Researcher: The target is an anti-sigma factor antagonist from Cyanophyceae.

Target sequence: MFKVFQPNQFVTEVNAFEIREWVQDSISKGANHLLIDFQDVTFINSSGLGALAIALKMVRDAGCRLAICSLSAQARMTLEIAGMDRAFEIYACSDEFKRNTLEVQAQGV

Starting nanobody sequence: QVQLQESGGGLVQAGGSLRLSCAASRSISDFLAMNWYRQPPGMQRELVATIFIDGYTDYADSVKGRFTISRDRARNTVYLQMNSLKPEDTGVYYCNAMPLQYSPSGDPDYWGQGTQVTVSS

A model of the two together, with the target as the first chain:
Amino acid sequence: MFKVFQPNQFVTEVNAFEIREWVQDSISKGANHLLIDFQDVTFINSSGLGALAIALKMVRDAGCRLAICSLSAQARMTLEIAGMDRAFEIYACSDEFKRNTLEVQAQGV
Amino acid sequence: QVQLQESGGGLVQAGGSLRLSCAASRSISDFLAMNWYRQPPGMQRELVATIFIDGYTDYADSVKGRFTISRDRARNTVYLQMNSLKPEDTGVYYCNAMPLQYSPSGDPDYWGQGTQVTVSS
């Protein structure tokens, strides 16, 4: 089961709680594949990176999958500077993520 | 292969302090996060504190303001400074390292063997 979260404008301390709550709620409802879609995100700061790191840790602890997509140049650079770009599965858009996810499920894992 | 070795546990009176150390066998820059967990007697293991690769820290509500996680990258060591200790802080404290690199096969976290902390009233 897929769940997609689309932050609006920012990923900062302002919406860090919302991201954590969405992850917890999605896992509790039996989601296995979580996606954060950055298509409307114009800015991410160090507090926002912390929120993403916590989300990733929560998802890995639950044995679930978290990917991100549609990164702006700013968001990608922010991840790279922090050394976090390799921690995430990154897709160009949500359709690419969904296509990849269907292939993985077809392989029986 | 990663080895984590905890030290610094012991018996302390309530209100006292202890500093735990966790030495890693390789660079701690290889991990997304380094964590301290604790397991109170007869209870489930619980997350206490996290330090992420970028230096961001997070704490369980029960320890905020009393415990501080820190690291020394040159020594590949993570610390937990525990102040104002209470009897409910008693338990086995485990160091945990979460791999940085995403792995589709789901590489497991690395765990230390634990160090006992006992806080007497």

Modeller: All structures and mutation effects here are computed predictions, not measurements.

Researcher: Is the binder mutation pair N35D/L100S an upgrade over the starting design?

Modeller: No, it's a large predicted downgrade, so the start remains the reference, our best design so far. Binder N35 grazes target K57, while L100 in CDR3 rests on target A87 and hydrogen-bonds through its backbone to target R60. The variant has no reliable pose, and neither mutation can be blamed alone.

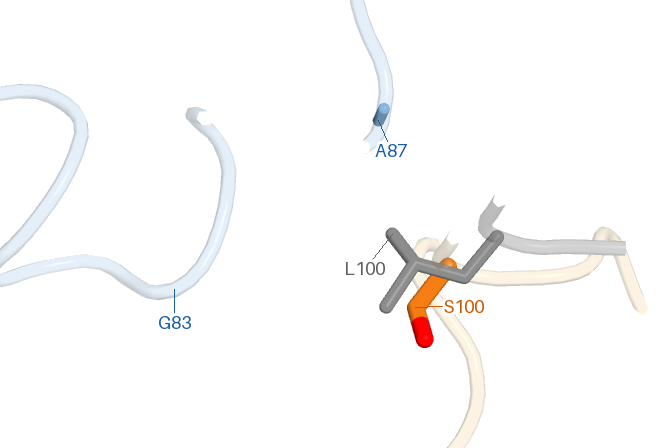
L100S near target G83 and A87, with the old side chain gray, the new one orange and target residues blue. These views use one predicted model apiece and draw its polar contacts as dashes; the text follows the consensus of the predictions, so the two can differ.

Researcher: D58S: good idea or bad idea for binding?

Modeller: Bad idea; predicted binding drops sharply. Binder D58 in CDR2 lies against target I54. Serine is shorter and uncharged, but with no trustworthy pose it is unclear which difference matters.

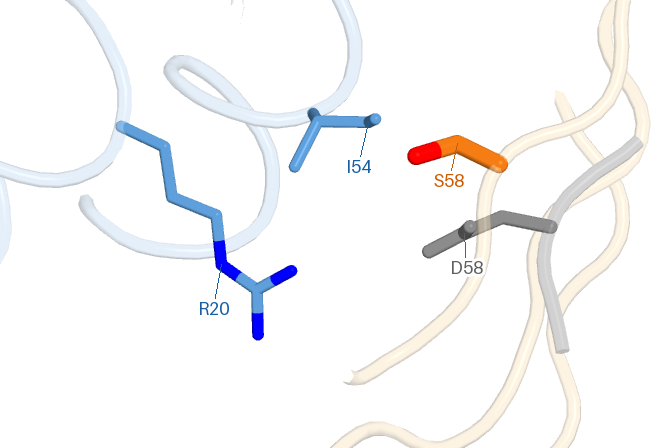
D58S near target R20 and I54.

Researcher: Does binding survive L32I/I53V intact?

Modeller: No, it is predicted to weaken greatly. Binder L32 in CDR1 contacts target L56, and binder I53 skims target A82, G83 and M84. Both replacements are hydrophobic, yet no convincing complex emerges, suggesting that shape matters at one or both positions.

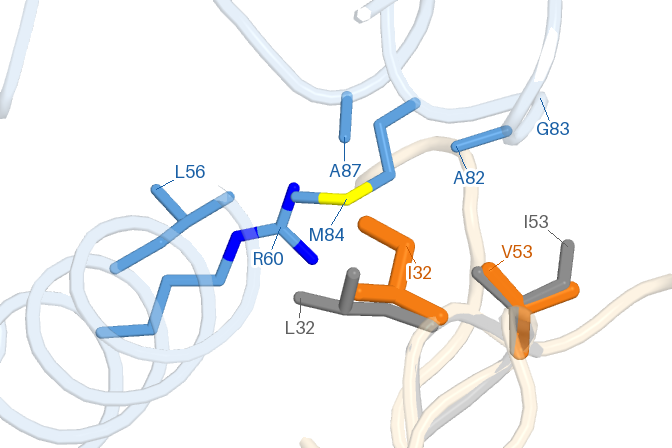
L32I/I53V laid onto the earlier pose, near target L56, A82, G83 and M84.

Researcher: Rank Q101F/Y102D against the reference: which binds more strongly?

Modeller: The reference, by a wide predicted margin. Binder Q101 brushes target R60 and R86, while binder Y102 hydrogen-bonds to target E89 and the backbone of R86. The variant cannot be placed reliably. Aspartate might repel target E89, though the phenylalanine could also be responsible.

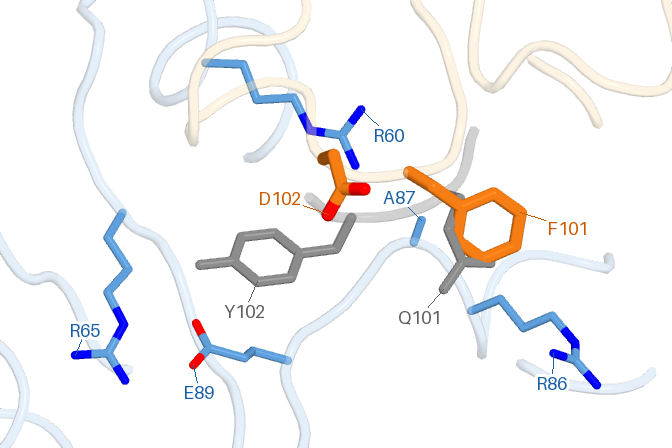
Q101F/Y102D laid onto the earlier pose, near target R60, R86 and E89.

Researcher: Is N35F an upgrade?

Modeller: No, it's a steep predicted downgrade, with no dependable pose. Binder N35 only just reaches target K57, and there may be too little room there for an aromatic ring.

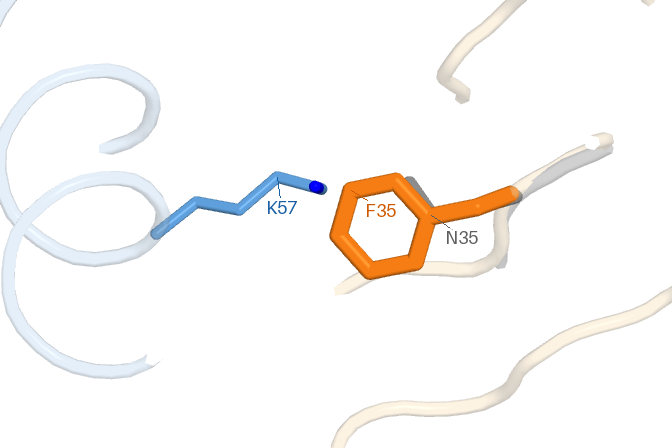
N35F laid onto the earlier pose, beside target K57.

Researcher: Is D54N/Q101E a good idea or a bad one?

Modeller: Good idea: predicted affinity rises greatly, and this becomes the reference. Binder D54 in CDR2 lightly touches target L49, A82 and M84, whereas N54 settles against M84. Binder E101 now lies along target R86 and forms a salt bridge with it. Removing a charge beside a hydrophobic patch and pairing opposite charges could both help, but this trial doesn't separate them.

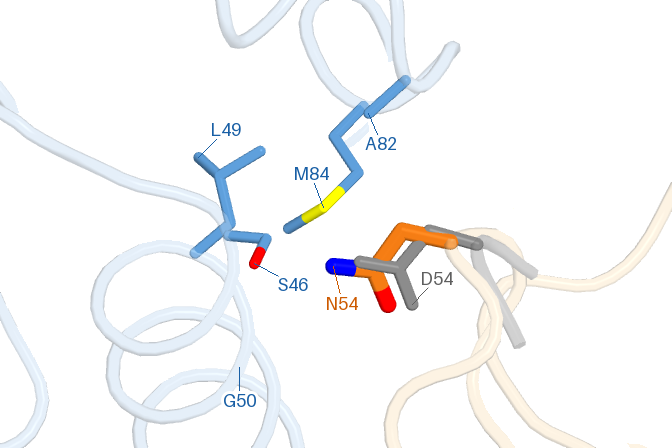
D54N near target L49, A82 and M84.

Researcher: Does binding survive D109Y intact?

Modeller: No, modelled binding weakens severely. Binder D109 in CDR3 sits near the like-charged target D61, and tyrosine replaces that pairing with a hydrogen bond. Binder L100 also gains contacts, but binder D58 leaves target I54, and binder Y102 loses its hydrogen bonds to target R86 and E89. The local gain may be outweighed by changes elsewhere.

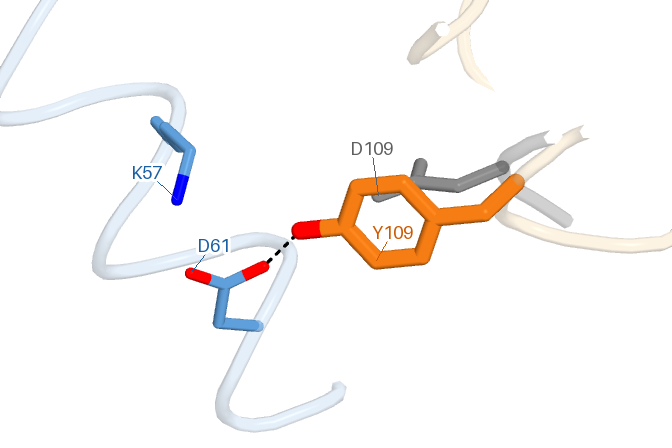
D109Y near target K57 and D61.

Researcher: Which binds more strongly, N54F or the reference?

Modeller: The variant is predicted to be stronger and becomes the reference. Where asparagine rests only on target M84, phenylalanine covers target L49, G50, A53, A82 and M84, probably burying this nonpolar patch better. Binder L32 also gains target M84. Binder Y102 gains target R65 while losing the same hydrogen bonds as with D109Y, so those appear dispensable.

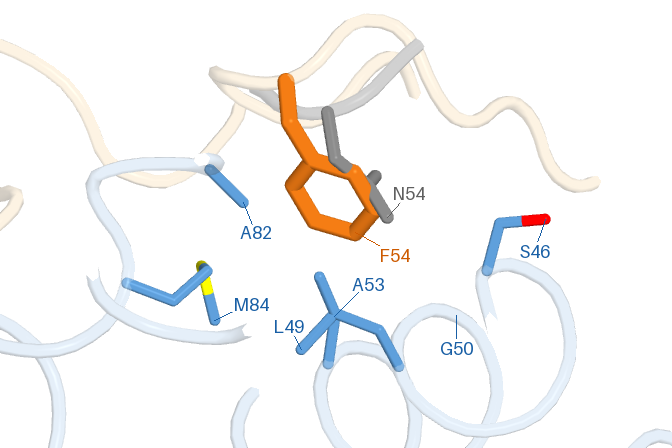
N54F among target L49, G50, A53, A82 and M84.

Researcher: Is L32T an upgrade over that reference?

Modeller: No, it's a predicted downgrade. Leucine touches target L56 and M84; threonine keeps only M84. Despite gains elsewhere, binder T50 and F52 lose target K57, and binder P99 loses its backbone hydrogen bond to target R60. A shorter, more polar side chain seems less able to span the two hydrophobic residues.

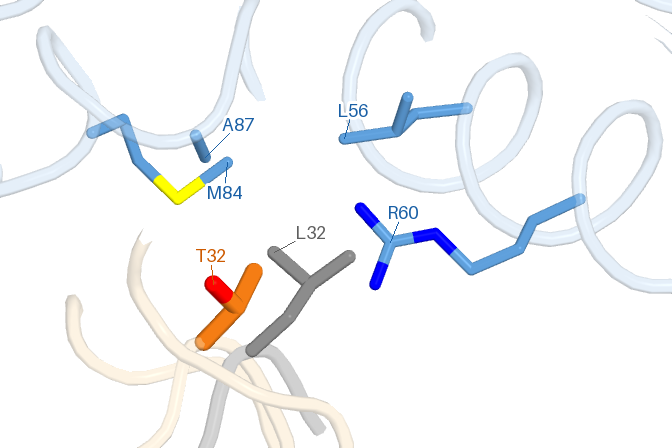
L32T near target L56 and M84.

Researcher: Y56Q: good idea or bad idea?

Modeller: Neither, really. Predicted binding holds steady, and the reference stays. Binder Y56 in CDR2 rests on target G50, and glutamine reaches target I54 too. Binder L32 gains contacts, while binder Y37 and L47 lose target K57 and binder F54 loses target G50. These changes may cancel out.

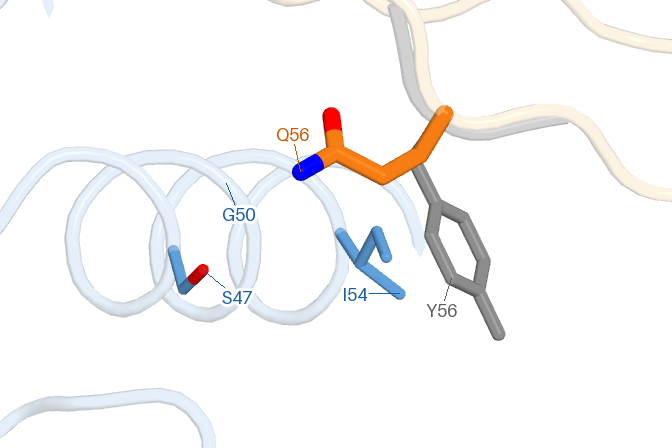
Y56Q near target S47, G50 and I54, with the old binder laid onto the new pose.

Researcher: Does binding come through M98L intact?

Modeller: No, it is expected to weaken. Binder M98 in CDR3 lies against target K57 and R60, but leucine keeps only K57. Binder T50 and Y102 also lose contacts. Methionine's longer, flexible chain probably fits better along the nonpolar stems of these basic residues.

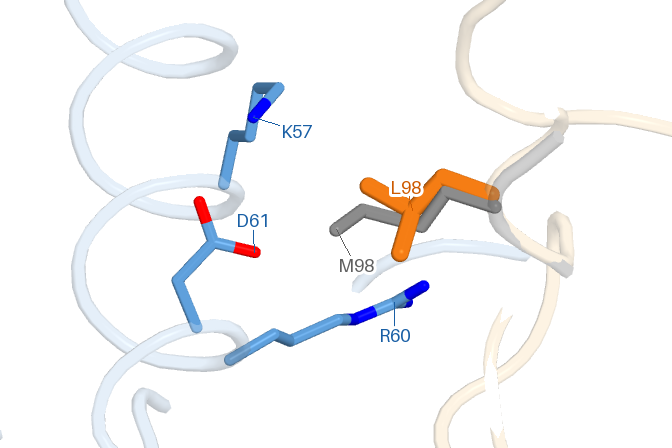
M98L near target K57, R60 and D61.

Researcher: How does Y56R rank against the reference?

Modeller: The reference is predicted to bind more strongly. Arginine trades target G50 for I54 and brings a positive charge near target R20, so repulsion is a plausible cause. Target K57 also loses binder Y37 and L47, while gaining binder L32 and A33.

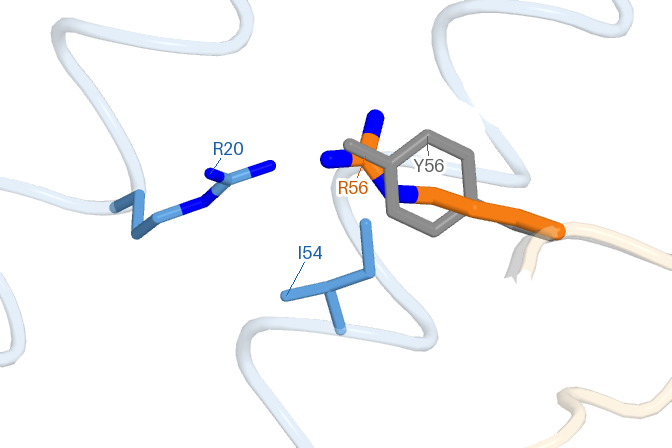
Y56R near target R20 and I54, with the old binder laid onto the new pose.

Researcher: Is Y56M an upgrade?

Modeller: No, it's a major predicted downgrade. Methionine keeps target G50 and adds I54, just as the tolerated glutamine does, so its own contacts don't explain the drop. Losses elsewhere may contribute: binder L32, F54 and D58 part from target M84, L49 and I54, respectively.

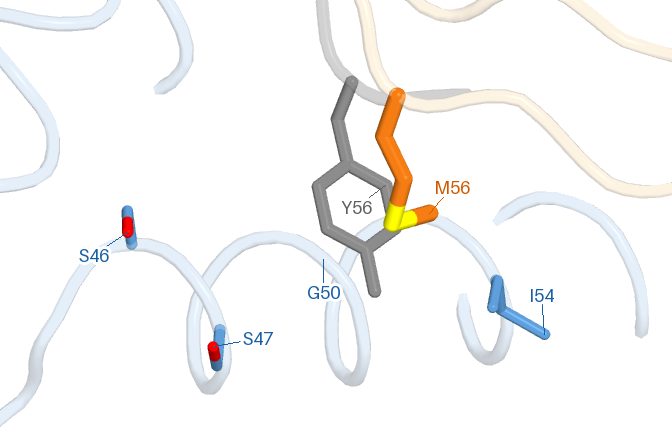
Y56M near target G50 and I54.

Researcher: Is N35H good or bad for binding?

Modeller: Bad; computed binding falls steeply. Histidine presses against target K57, which asparagine merely grazes, while binder T50 and F52 lose that lysine. Together with N35F, this suggests that a ring crowds the site.

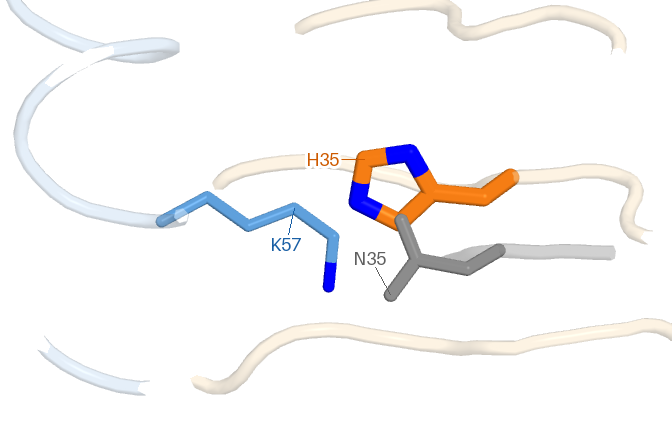
N35H beside target K57.

Researcher: Does binding survive E101M?

Modeller: Yes, it is predicted to stay about the same, and the reference keeps E101. Methionine still lies along target R86 but forms no salt bridge. That charge pair therefore seems unnecessary here, provided the side chain keeps contact.

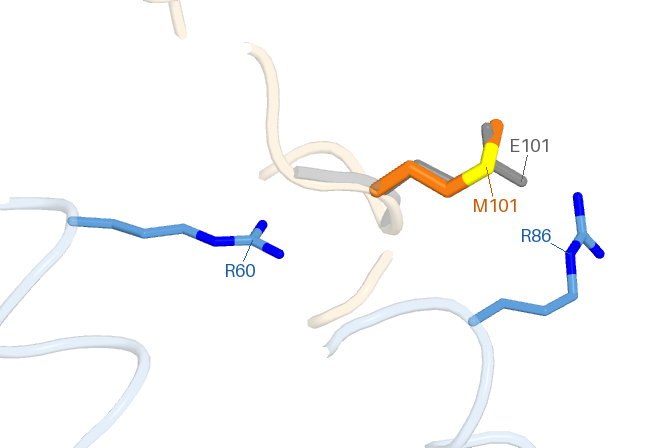
E101M near target R60 and R86.

Researcher: Rank T50I against the reference: which is stronger?

Modeller: Neither; they look equivalent in the prediction, so binder T50 stays. Both side chains meet target K57 from CDR2, though with isoleucine, binder F52 loses that contact. The threonine hydroxyl appears unimportant.

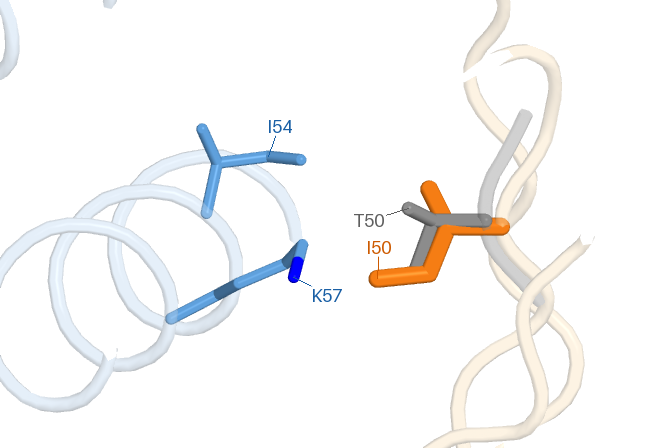
T50I near target I54 and K57.

Researcher: Is L32N/F54R an upgrade?

Modeller: No, it's a large predicted downgrade, without a credible pose. In the reference, binder L32 touches target L56 and M84, and binder F54 covers the adjoining nonpolar patch. Polar and charged replacements probably suit that surface poorly, though their effects can't be separated.

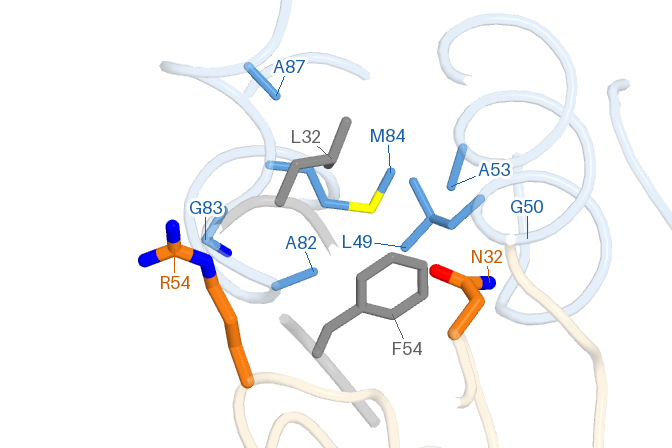
L32N/F54R laid onto the earlier pose, near target L49, A53, A82 and M84.

Researcher: Which design is best overall?

Modeller: The one carrying D54F/Q101E, reached through D54N/Q101E and then N54F. It has a confidently modelled interface and is predicted to bind far better than the start.

Final sequence: QVQLQESGGGLVQAGGSLRLSCAASRSISDFLAMNWYRQPPGMQRELVATIFIFGYTDYADSVKGRFTISRDRARNTVYLQMNSLKPEDTGVYYCNAMPLEYSPSGDPDYWGQGTQVTVSS

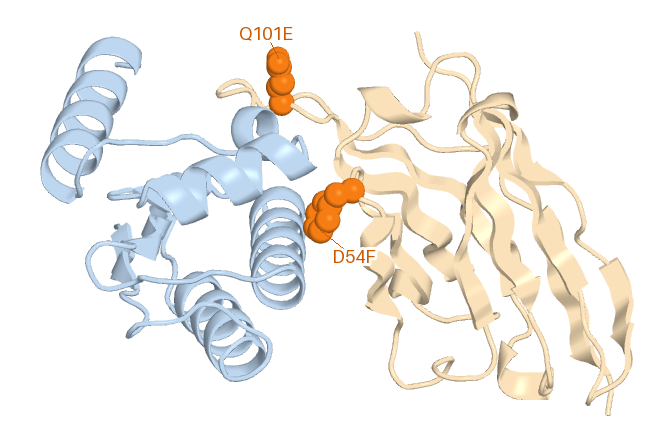
The final complex, with the target pale blue, the binder pale orange and the D54F/Q101E side chains as orange spheres.

Researcher: What does this target want from a binder?

Modeller: The predictions favor hydrophobic cover around target M84: phenylalanine at binder position 54, also reaching target L49, G50, A53 and A82, and leucine at binder position 32, bridging to target L56. They favor surrounding the target's helical K57 with binder T50, F52 and M98, plus framework L47 and a hydrogen bond from framework Y37. Target R60 meets binder M98 and the backbones of P99 and L100.

Binder D58 is worth keeping; in the final design it touches target I54 and forms a salt bridge with target R20. Binder position 101 accepts glutamate or methionine against target R86, position 50 threonine or isoleucine, and position 56 tyrosine or glutamine.

On the binder, the predictions argue against rings at 35, threonine at 32, arginine or methionine at 56, serine at 58, leucine at 98 and tyrosine at 109. Charge facing the target's nonpolar patch is probably best avoided too.